# An antibody Fv against cerato-platanin

A histidine sits on a loop of Trametes cerato-platanin, next to an aspartate and within a site rich in acidic side chains. Substitutions in an antibody Fv directed at this site were tested in rounds, each made on the best design so far, the incumbent, and compared with it. All structures and binding effects described here came from computation, and none was measured in an experiment.

Target sequence: MKLGARFLSTITLFLPAALAVRVSYDELYDNASQDLEALTCADGPNGLETLGYTTLGSLPSFPNVAGAAAVTSFNSPNCGTCWQLTYNGKSINVLAVDHAGDGFVLSLEALDTLTNGQGYTLDVIDAEVQQVQRSQCGL

Starting Fv: VH: EVQLVESGGGLVQPGGSLRLSCAASGFTIKDNAMHWVRQAPGKGLEWVAATIGDGSYTTYADSVKGRFTISADTSKNTAYLQMNSLRAEDTAVYYCARSIGRRYYPLDYWGQGTLVTVSS VL: DIQMTQSPSSLSASVGDRVTITCRASQSVYKRLAWYQQKPGKAPKLLIYSASTLQSGVPSRFSGSRSGTDFTLTISSLQPEDFATYYCQQYYKYYTFGQGTKVEIK

Modelled complex:
Amino acid sequence: MKLGARFLSTITLFLPAALAVRVSYDELYDNASQDLEALTCADGPNGLETLGYTTLGSLPSFPNVAGAAAVTSFNSPNCGTCWQLTYNGKSINVLAVDHAGDGFVLSLEALDTLTNGQGYTLDVIDAEVQQVQRSQCGL
Amino acid sequence: EVQLVESGGGLVQPGGSLRLSCAASGFTIKDNAMHWVRQAPGKGLEWVAATIGDGSYTTYADSVKGRFTISADTSKNTAYLQMNSLRAEDTAVYYCARSIGRRYYPLDYWGQGTLVTVSS
Amino acid sequence: DIQMTQSPSSLSASVGDRVTITCRASQSVYKRLAWYQQKPGKAPKLLIYSASTLQSGVPSRFSGSRSGTDFTLTISSLQPEDFATYYCQQYYKYYTFGQGTKVEIK
């Protein structure tokens, strides 16, 4: 009876480096009636109004919306991009709708989801961030 | 380096006109909002007008509506304030400022200002 | 029209003092509130935006906070270069400045 040799192949997985960013909230982003015209990602070729949305509440990911530092100006190519935030093992996906000077500024409801209801008390957290496909935010 | 350089200020009589210019460098005004903010001698800051740098949206303070026109020339990377029917209370240093986004953002860069004096 | 009521109009303080300046909005402006510093003969400089976020390059002795429609700028330990006039500004609907607070050396 011949026993065949088994070769064990070692697969080295290179995980992307997790980025940590400042995450806070603004209740402006909880307002479903908030007009997109007041936000950086309103119009222009990359704007959300160009896709037919008019208010925060009309967005498929609402209330999981955010100002993002990656949105650097009007008509940023990062308008309508989707970002996964991870805090203490819990993740949410947020749609970039606005500029932020640093990190992300979420709706309070989205921050509460991420922090198990502690968004107001914590005020600001550090979270891991990864860009994901826009379809993960319903676009 | 971001810079905003105002020009066109001077002495003008009541009822006169003046055109202010704001030459921008280090960024493209097309992708930003441009503002005028004024400060009367010894007084506080007063927002005057804003435009999206492509000219598609303009807004004005009530005190200047119908008399002032803000505009932009993206080919020259320059914003303008046409001031008509000037009054003594329009006497101020006029600052040009930038905000990121369409409108309703903080003013992160300012010019050094140009003085407008409206006097007989 | 959103009014910004800033107080005090002036204060005198010594180097090393903790200084607080307050601003009240006549209606909700959410966190769309900025603080500016202006020295004599100079343009204003952005210190804080979104109520509490420090602008890049601003010293950490500056901080901002919000409670409803009440906003506070704090300088934890006043330095000689901090003698200036400070303005709050709402940017939720149009742009409205407070009247300013002059911080003078005692």

The prefixes H: and L: mark the binder's heavy and light chains, and residues without a prefix belong to the target. Numbering runs sequentially along each chain and follows no antibody scheme.

## CDR-H3 beside His99

Round 1 tried H:I100L, which ranked about level with the starting design and was not kept. Isoleucine and leucine both rested against His99, so moving the branch point of this aliphatic side chain apparently mattered little.

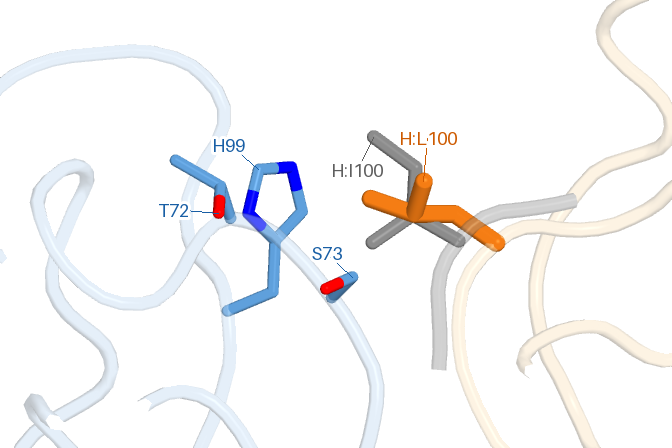
H:I100L near Thr72, Ser73 and His99, with the old side chain in gray, the new one in orange and target residues in blue. Only one of the repeated predictions is pictured each time, with dashes for its possible hydrogen bonds; a bond that most other predictions lack is treated as absent in the text.

## The light chain at Glu27 and Leu28

Round 2 paired L:Y30F with L:Y49F and ranked lower. In the incumbent, L:Tyr30 of CDR-L1 lay against Glu27 and Leu28, and the framework residue L:Tyr49 against Gly101. Each substitution removed only a hydroxyl, but the variant could not be placed reliably on the target, and neither loss could be singled out.

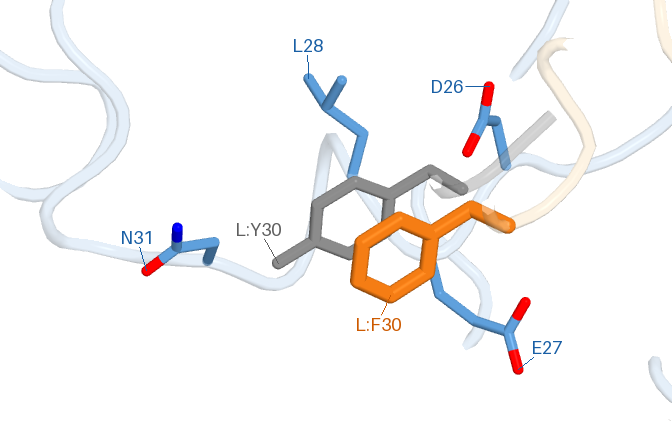
L:Y30F beside Asp26, Glu27, Leu28 and Asn31.

In round 3, H:Y105V and L:Y30T together were predicted to destabilize the complex. H:Tyr105 had hydrogen-bonded to Thr40 and Asp98 while leaning on His99, and a valine side chain can form no such bonds. Both sites also lost an aromatic ring, but without a trustworthy model of the complex their shares of the cost stayed unknown.

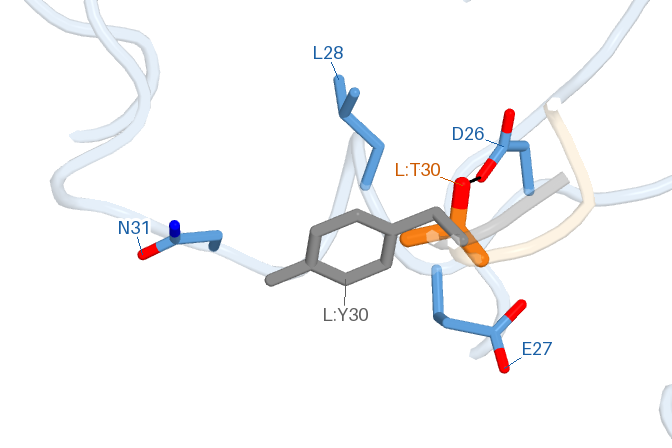
L:Y30T with Asp26, Glu27, Leu28 and Asn31.

Round 4 tested L:Y30K alone, and it ranked far lower. Lysine might have seemed a natural partner for Glu27, yet no dependable binding geometry emerged. A plausible inference was that Glu27 and Leu28 were better served by a broad ring than by a flexible cation. The starting design remained the incumbent.

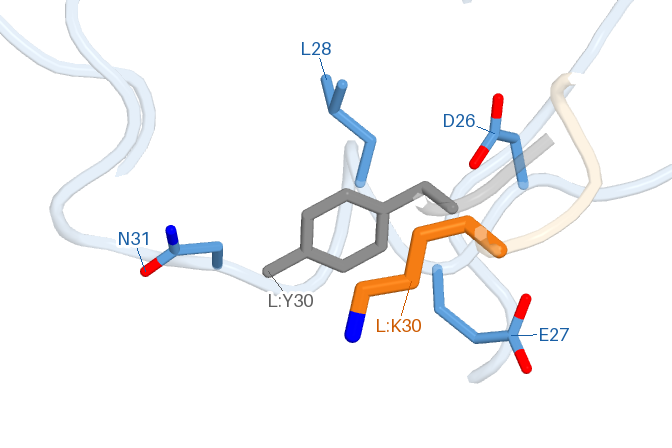
L:Y30K near Asp26, Glu27, Leu28 and Asn31.

## CDR-H3 along Glu37 to Asp43

H:R102H, in round 5, was predicted to stabilize the complex and was carried forward. The arginine had formed salt bridges with Glu37 and Asp43 and touched Phe74. Histidine instead settled against Leu39 and Thr40 and hydrogen-bonded to the Leu39 backbone. In this background, a compact fit may have been worth more than the salt bridges, which often contribute little when exposed to water.

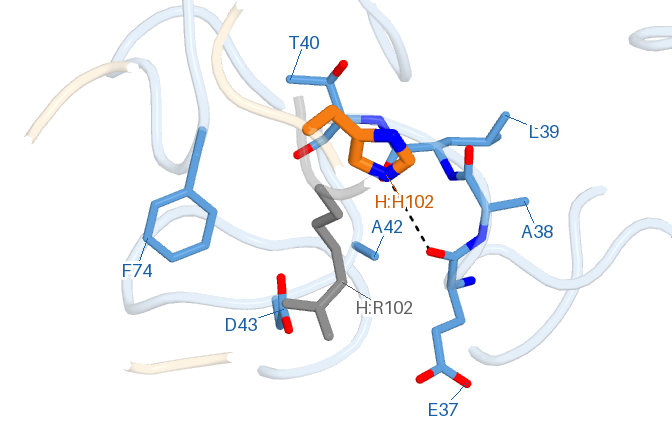
H:R102H among Glu37, Leu39, Thr40, Asp43 and Phe74.

## Around the Asp26 and His99 loops

Round 6 repeated L:Y30K on the new incumbent, and the variant ranked far lower. The tyrosine that covered Glu27 and Leu28 was gone, and the Fv's placement was again uncertain. The penalty thus held with either arginine or histidine at H:102.

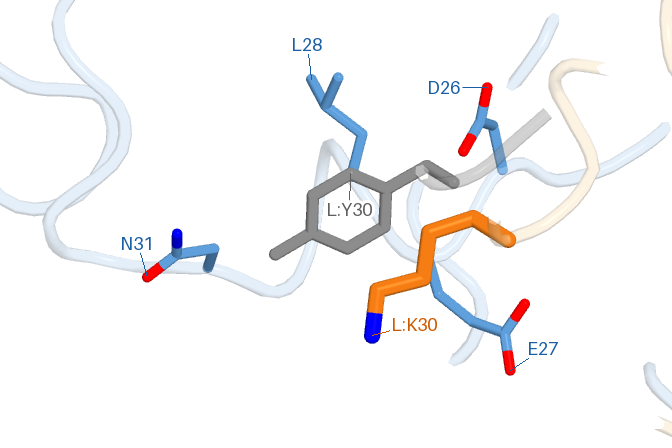
L:Y30K shown with Asp26, Glu27, Leu28 and Asn31.

Round 7 introduced L:Y49R and left the ranking essentially unchanged, so the incumbent stayed. The tyrosine had only grazed Gly101, and arginine merely brushed Gly101 and Asp102, forming no salt bridge. A new contact elsewhere, between H:Asp31 and Ser73, brought no evident net benefit.

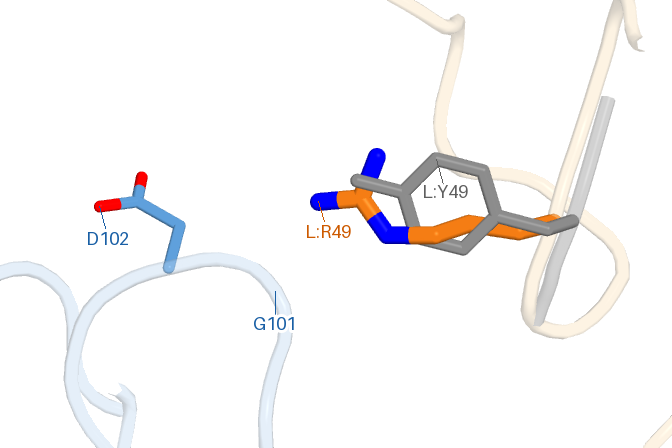
L:Y49R beside Gly101 and Asp102.

Round 8 combined H:Y105F with L:R32Q, and the pair ranked higher and entered the incumbent. Phenylalanine stayed against His99 but gave up the tyrosine's hydrogen bonds to Thr40, Asp98 and the His99 backbone. Glutamine kept the Leu28 contact and exchanged the arginine's Asp98 salt bridge and Tyr29 hydrogen bond for a hydrogen bond to Asp26. The shorter amide may have suited that loop, but the substitutions were not separated, and the loss of polar contacts did not readily explain a gain.

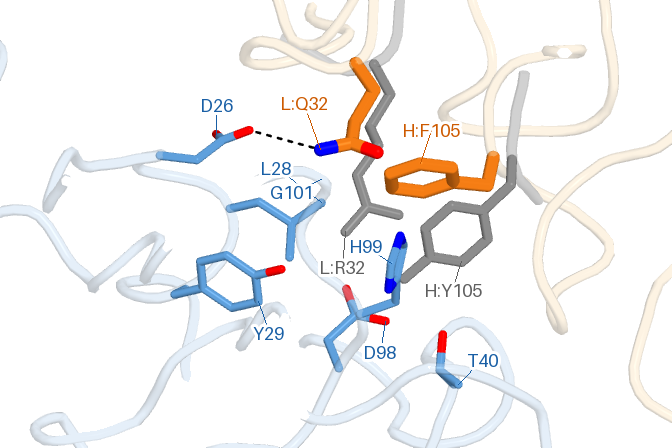
L:R32Q and H:Y105F with Asp26, Leu28, Tyr29, Thr40, Asp98 and His99.

In round 9, L:K31S was predicted to destabilize the complex greatly. The lysine had lain along Tyr25 and Asp26, hydrogen-bonded to the Tyr25 backbone and formed a salt bridge with Asp123. Serine retained only the bond from its own backbone to Asp26, which suggested that length, charge or both were needed here. New contacts from H:Ile100 to Ser73 and from H:His102 to Ala42 and Asp43 did not compensate, and the lysine was kept.

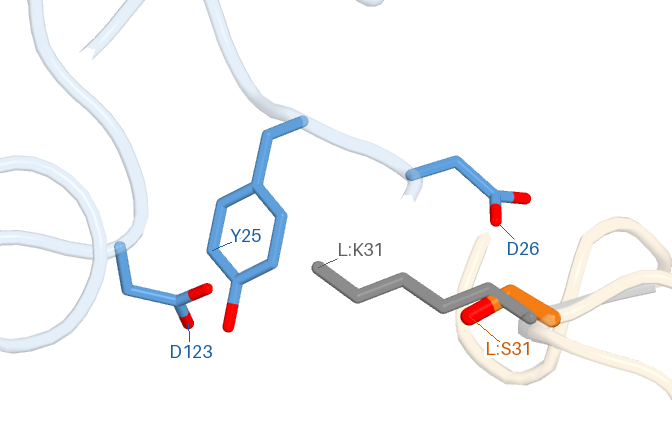
L:K31S next to Tyr25, Asp26 and Asp123.

## CDR-H3 at Asp98 and His99

Round 10 made the reversion H:H102R, which ranked higher and became the incumbent. By then the histidine lay against Ala38, Leu39 and Thr40, with a hydrogen bond to the Ala38 backbone. Those contacts disappeared, as did one between H:Tyr104 and Ala38, and the arginine paired with Asp98 instead of its original partners. L:R32Q had removed a salt bridge to that aspartate, possibly leaving it available, which would explain why the preference of round 5 reversed.

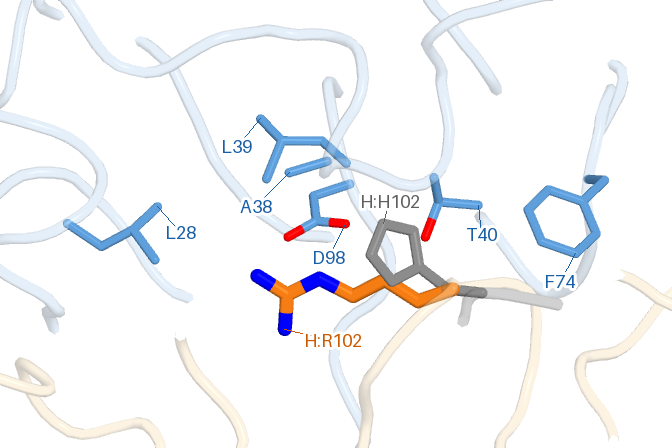
H:H102R among Ala38, Leu39, Thr40, Phe74 and Asp98.

With H:I100Y, round 11 ranked lower than the incumbent. Tyrosine preserved the His99 contact and added one with Thr72, so the contacts alone did not account for the decline. The larger ring may have been awkward to accommodate.

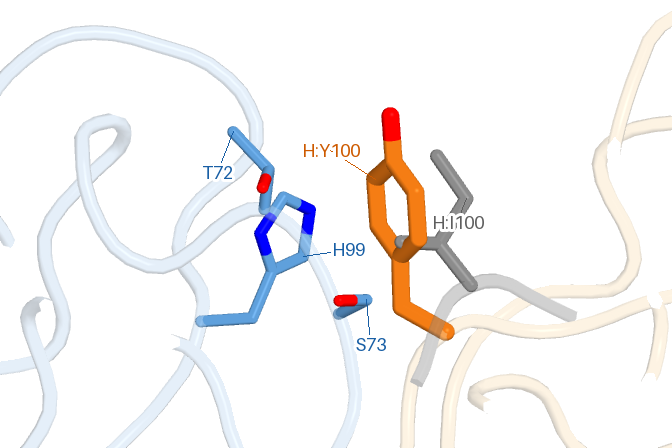
H:I100Y near Thr72, Ser73 and His99.

Round 12 brought H:I100V and H:F105R together, and the predicted destabilization was large. Valine still met His99, whereas arginine abandoned the phenylalanine's His99 contact for a salt bridge with Asp98. Elsewhere, H:Arg102 gained a contact with Thr40 and H:Ile52 lost one with Phe74. Losing the ring, or crowding another cation near Asp98, could have been responsible, although a cost from valine was not excluded.

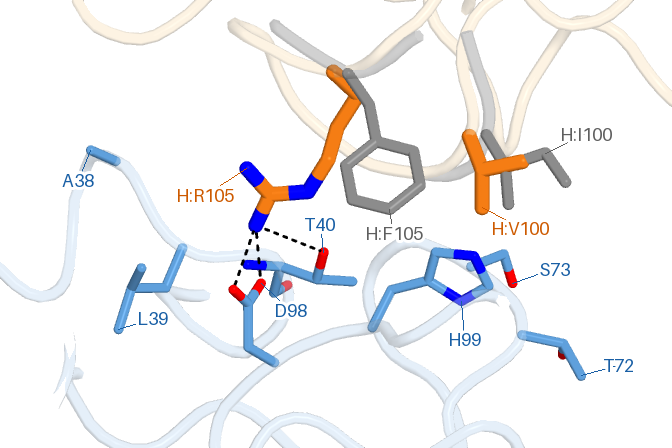
H:F105R and H:I100V with Thr40, Thr72, Ser73, Asp98 and His99.

H:F105Q, the sole substitution of round 13, ranked lower. Glutamine still touched His99, but H:Ile52 again parted from Phe74. A flexible amide probably made a poorer partner for the imidazole than an aromatic ring did, and phenylalanine stayed.

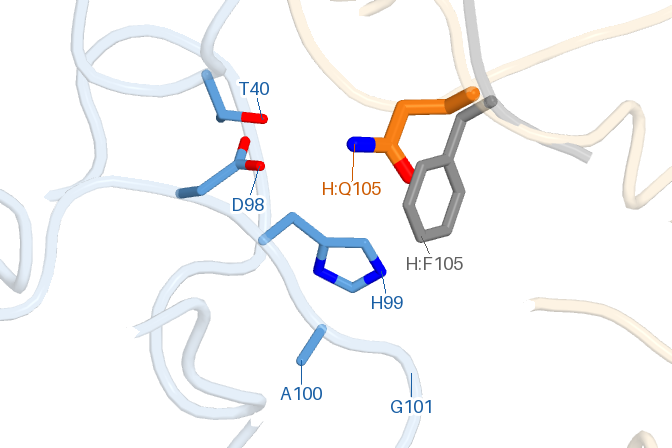
H:F105Q beside Thr40, Asp98, His99 and Gly101.

## CDR-L1 at Asp26

Round 14 tested L:Q32Y, which was predicted to destabilize the complex severely and was dropped. Glutamine had hydrogen-bonded to Asp26 while resting on Leu28. Tyrosine may have been too bulky and rigid for a space that had accepted both glutamine and arginine, but the modelled complex was too uncertain to show this.

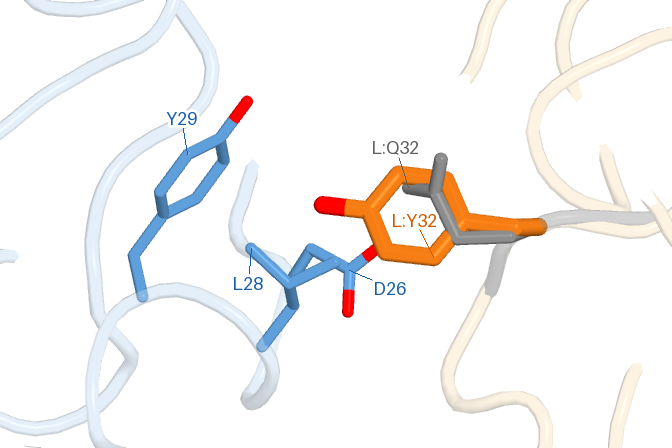
L:Q32Y laid onto the earlier design's pose, with Asp26, Leu28 and Tyr29.

## CDR-H3 along His99 to Gly101

Round 15 joined H:I100L with H:F105Y, and the variant ranked higher, so both were adopted. Each position kept its His99 contact, the tyrosine added a hydrogen bond to the backbone of target Gly101, and H:Arg102 gained a contact with Thr40. The new hydrogen bond was a plausible cause, since leucine had been neutral in round 1. That test had used a different background, however, so the credit remained with the pair.

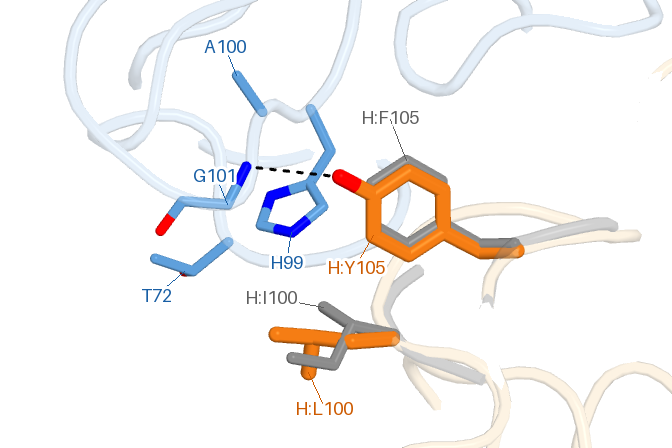
H:F105Y and H:I100L near Thr72, His99, Ala100 and Gly101.

In round 16, H:L100G made no appreciable difference to the ranking, and leucine was retained. Glycine lost the His99 contact and only skimmed Phe74. That an entire side chain could go suggested that it contributed little on balance.

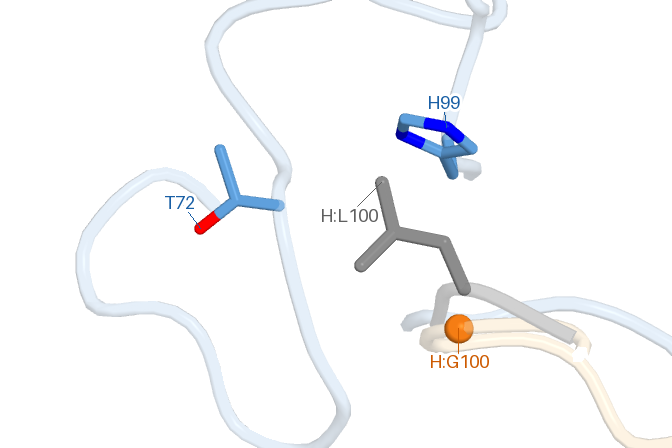
H:L100G beside Thr72 and His99.

## The whole interface

The design from round 15 was the best overall and ranked far higher than the start, with a confidently predicted interface. Because H:102 and H:105 had returned to their original residues, it differed only by H:I100L and L:R32Q, although both restored side chains had changed partners in the model.

Final Fv: VH: EVQLVESGGGLVQPGGSLRLSCAASGFTIKDNAMHWVRQAPGKGLEWVAATIGDGSYTTYADSVKGRFTISADTSKNTAYLQMNSLRAEDTAVYYCARSLGRRYYPLDYWGQGTLVTVSS VL: DIQMTQSPSSLSASVGDRVTITCRASQSVYKQLAWYQQKPGKAPKLLIYSASTLQSGVPSRFSGSRSGTDFTLTISSLQPEDFATYYCQQYYKYYTFGQGTKVEIK

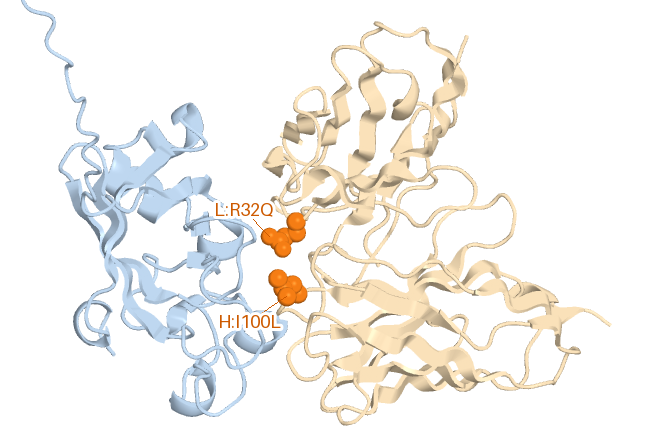
The whole final complex, with the target in pale blue, the binder in pale orange and the side chains that differ from the start as orange spheres.

On the light chain, the predictions favored a CDR-L1 fitted to the stretch from Tyr25 to Leu28. That meant a tyrosine at L:30 over Glu27 and Leu28, a long cationic lysine at L:31 reaching Asp123, and a glutamine at L:32 bonded to Asp26, though the glutamine's advantage over arginine was never isolated. Lysine at L:30, serine at L:31 and tyrosine at L:32 each carried a large predicted penalty.

On the heavy chain, they favored an aromatic ring at H:105 against His99 and, with L:Gln32 in place, an arginine at H:102 paired with Asp98. H:100 accepted isoleucine, leucine or glycine, but tyrosine ranked lower. The best model also kept salt bridges from H:Arg103 to Glu37 and from L:Arg66 to Glu27, neither of which was tested. Despite the acidic surface, the predictions gave no support to trading the interface's aromatic rings for more positive charge.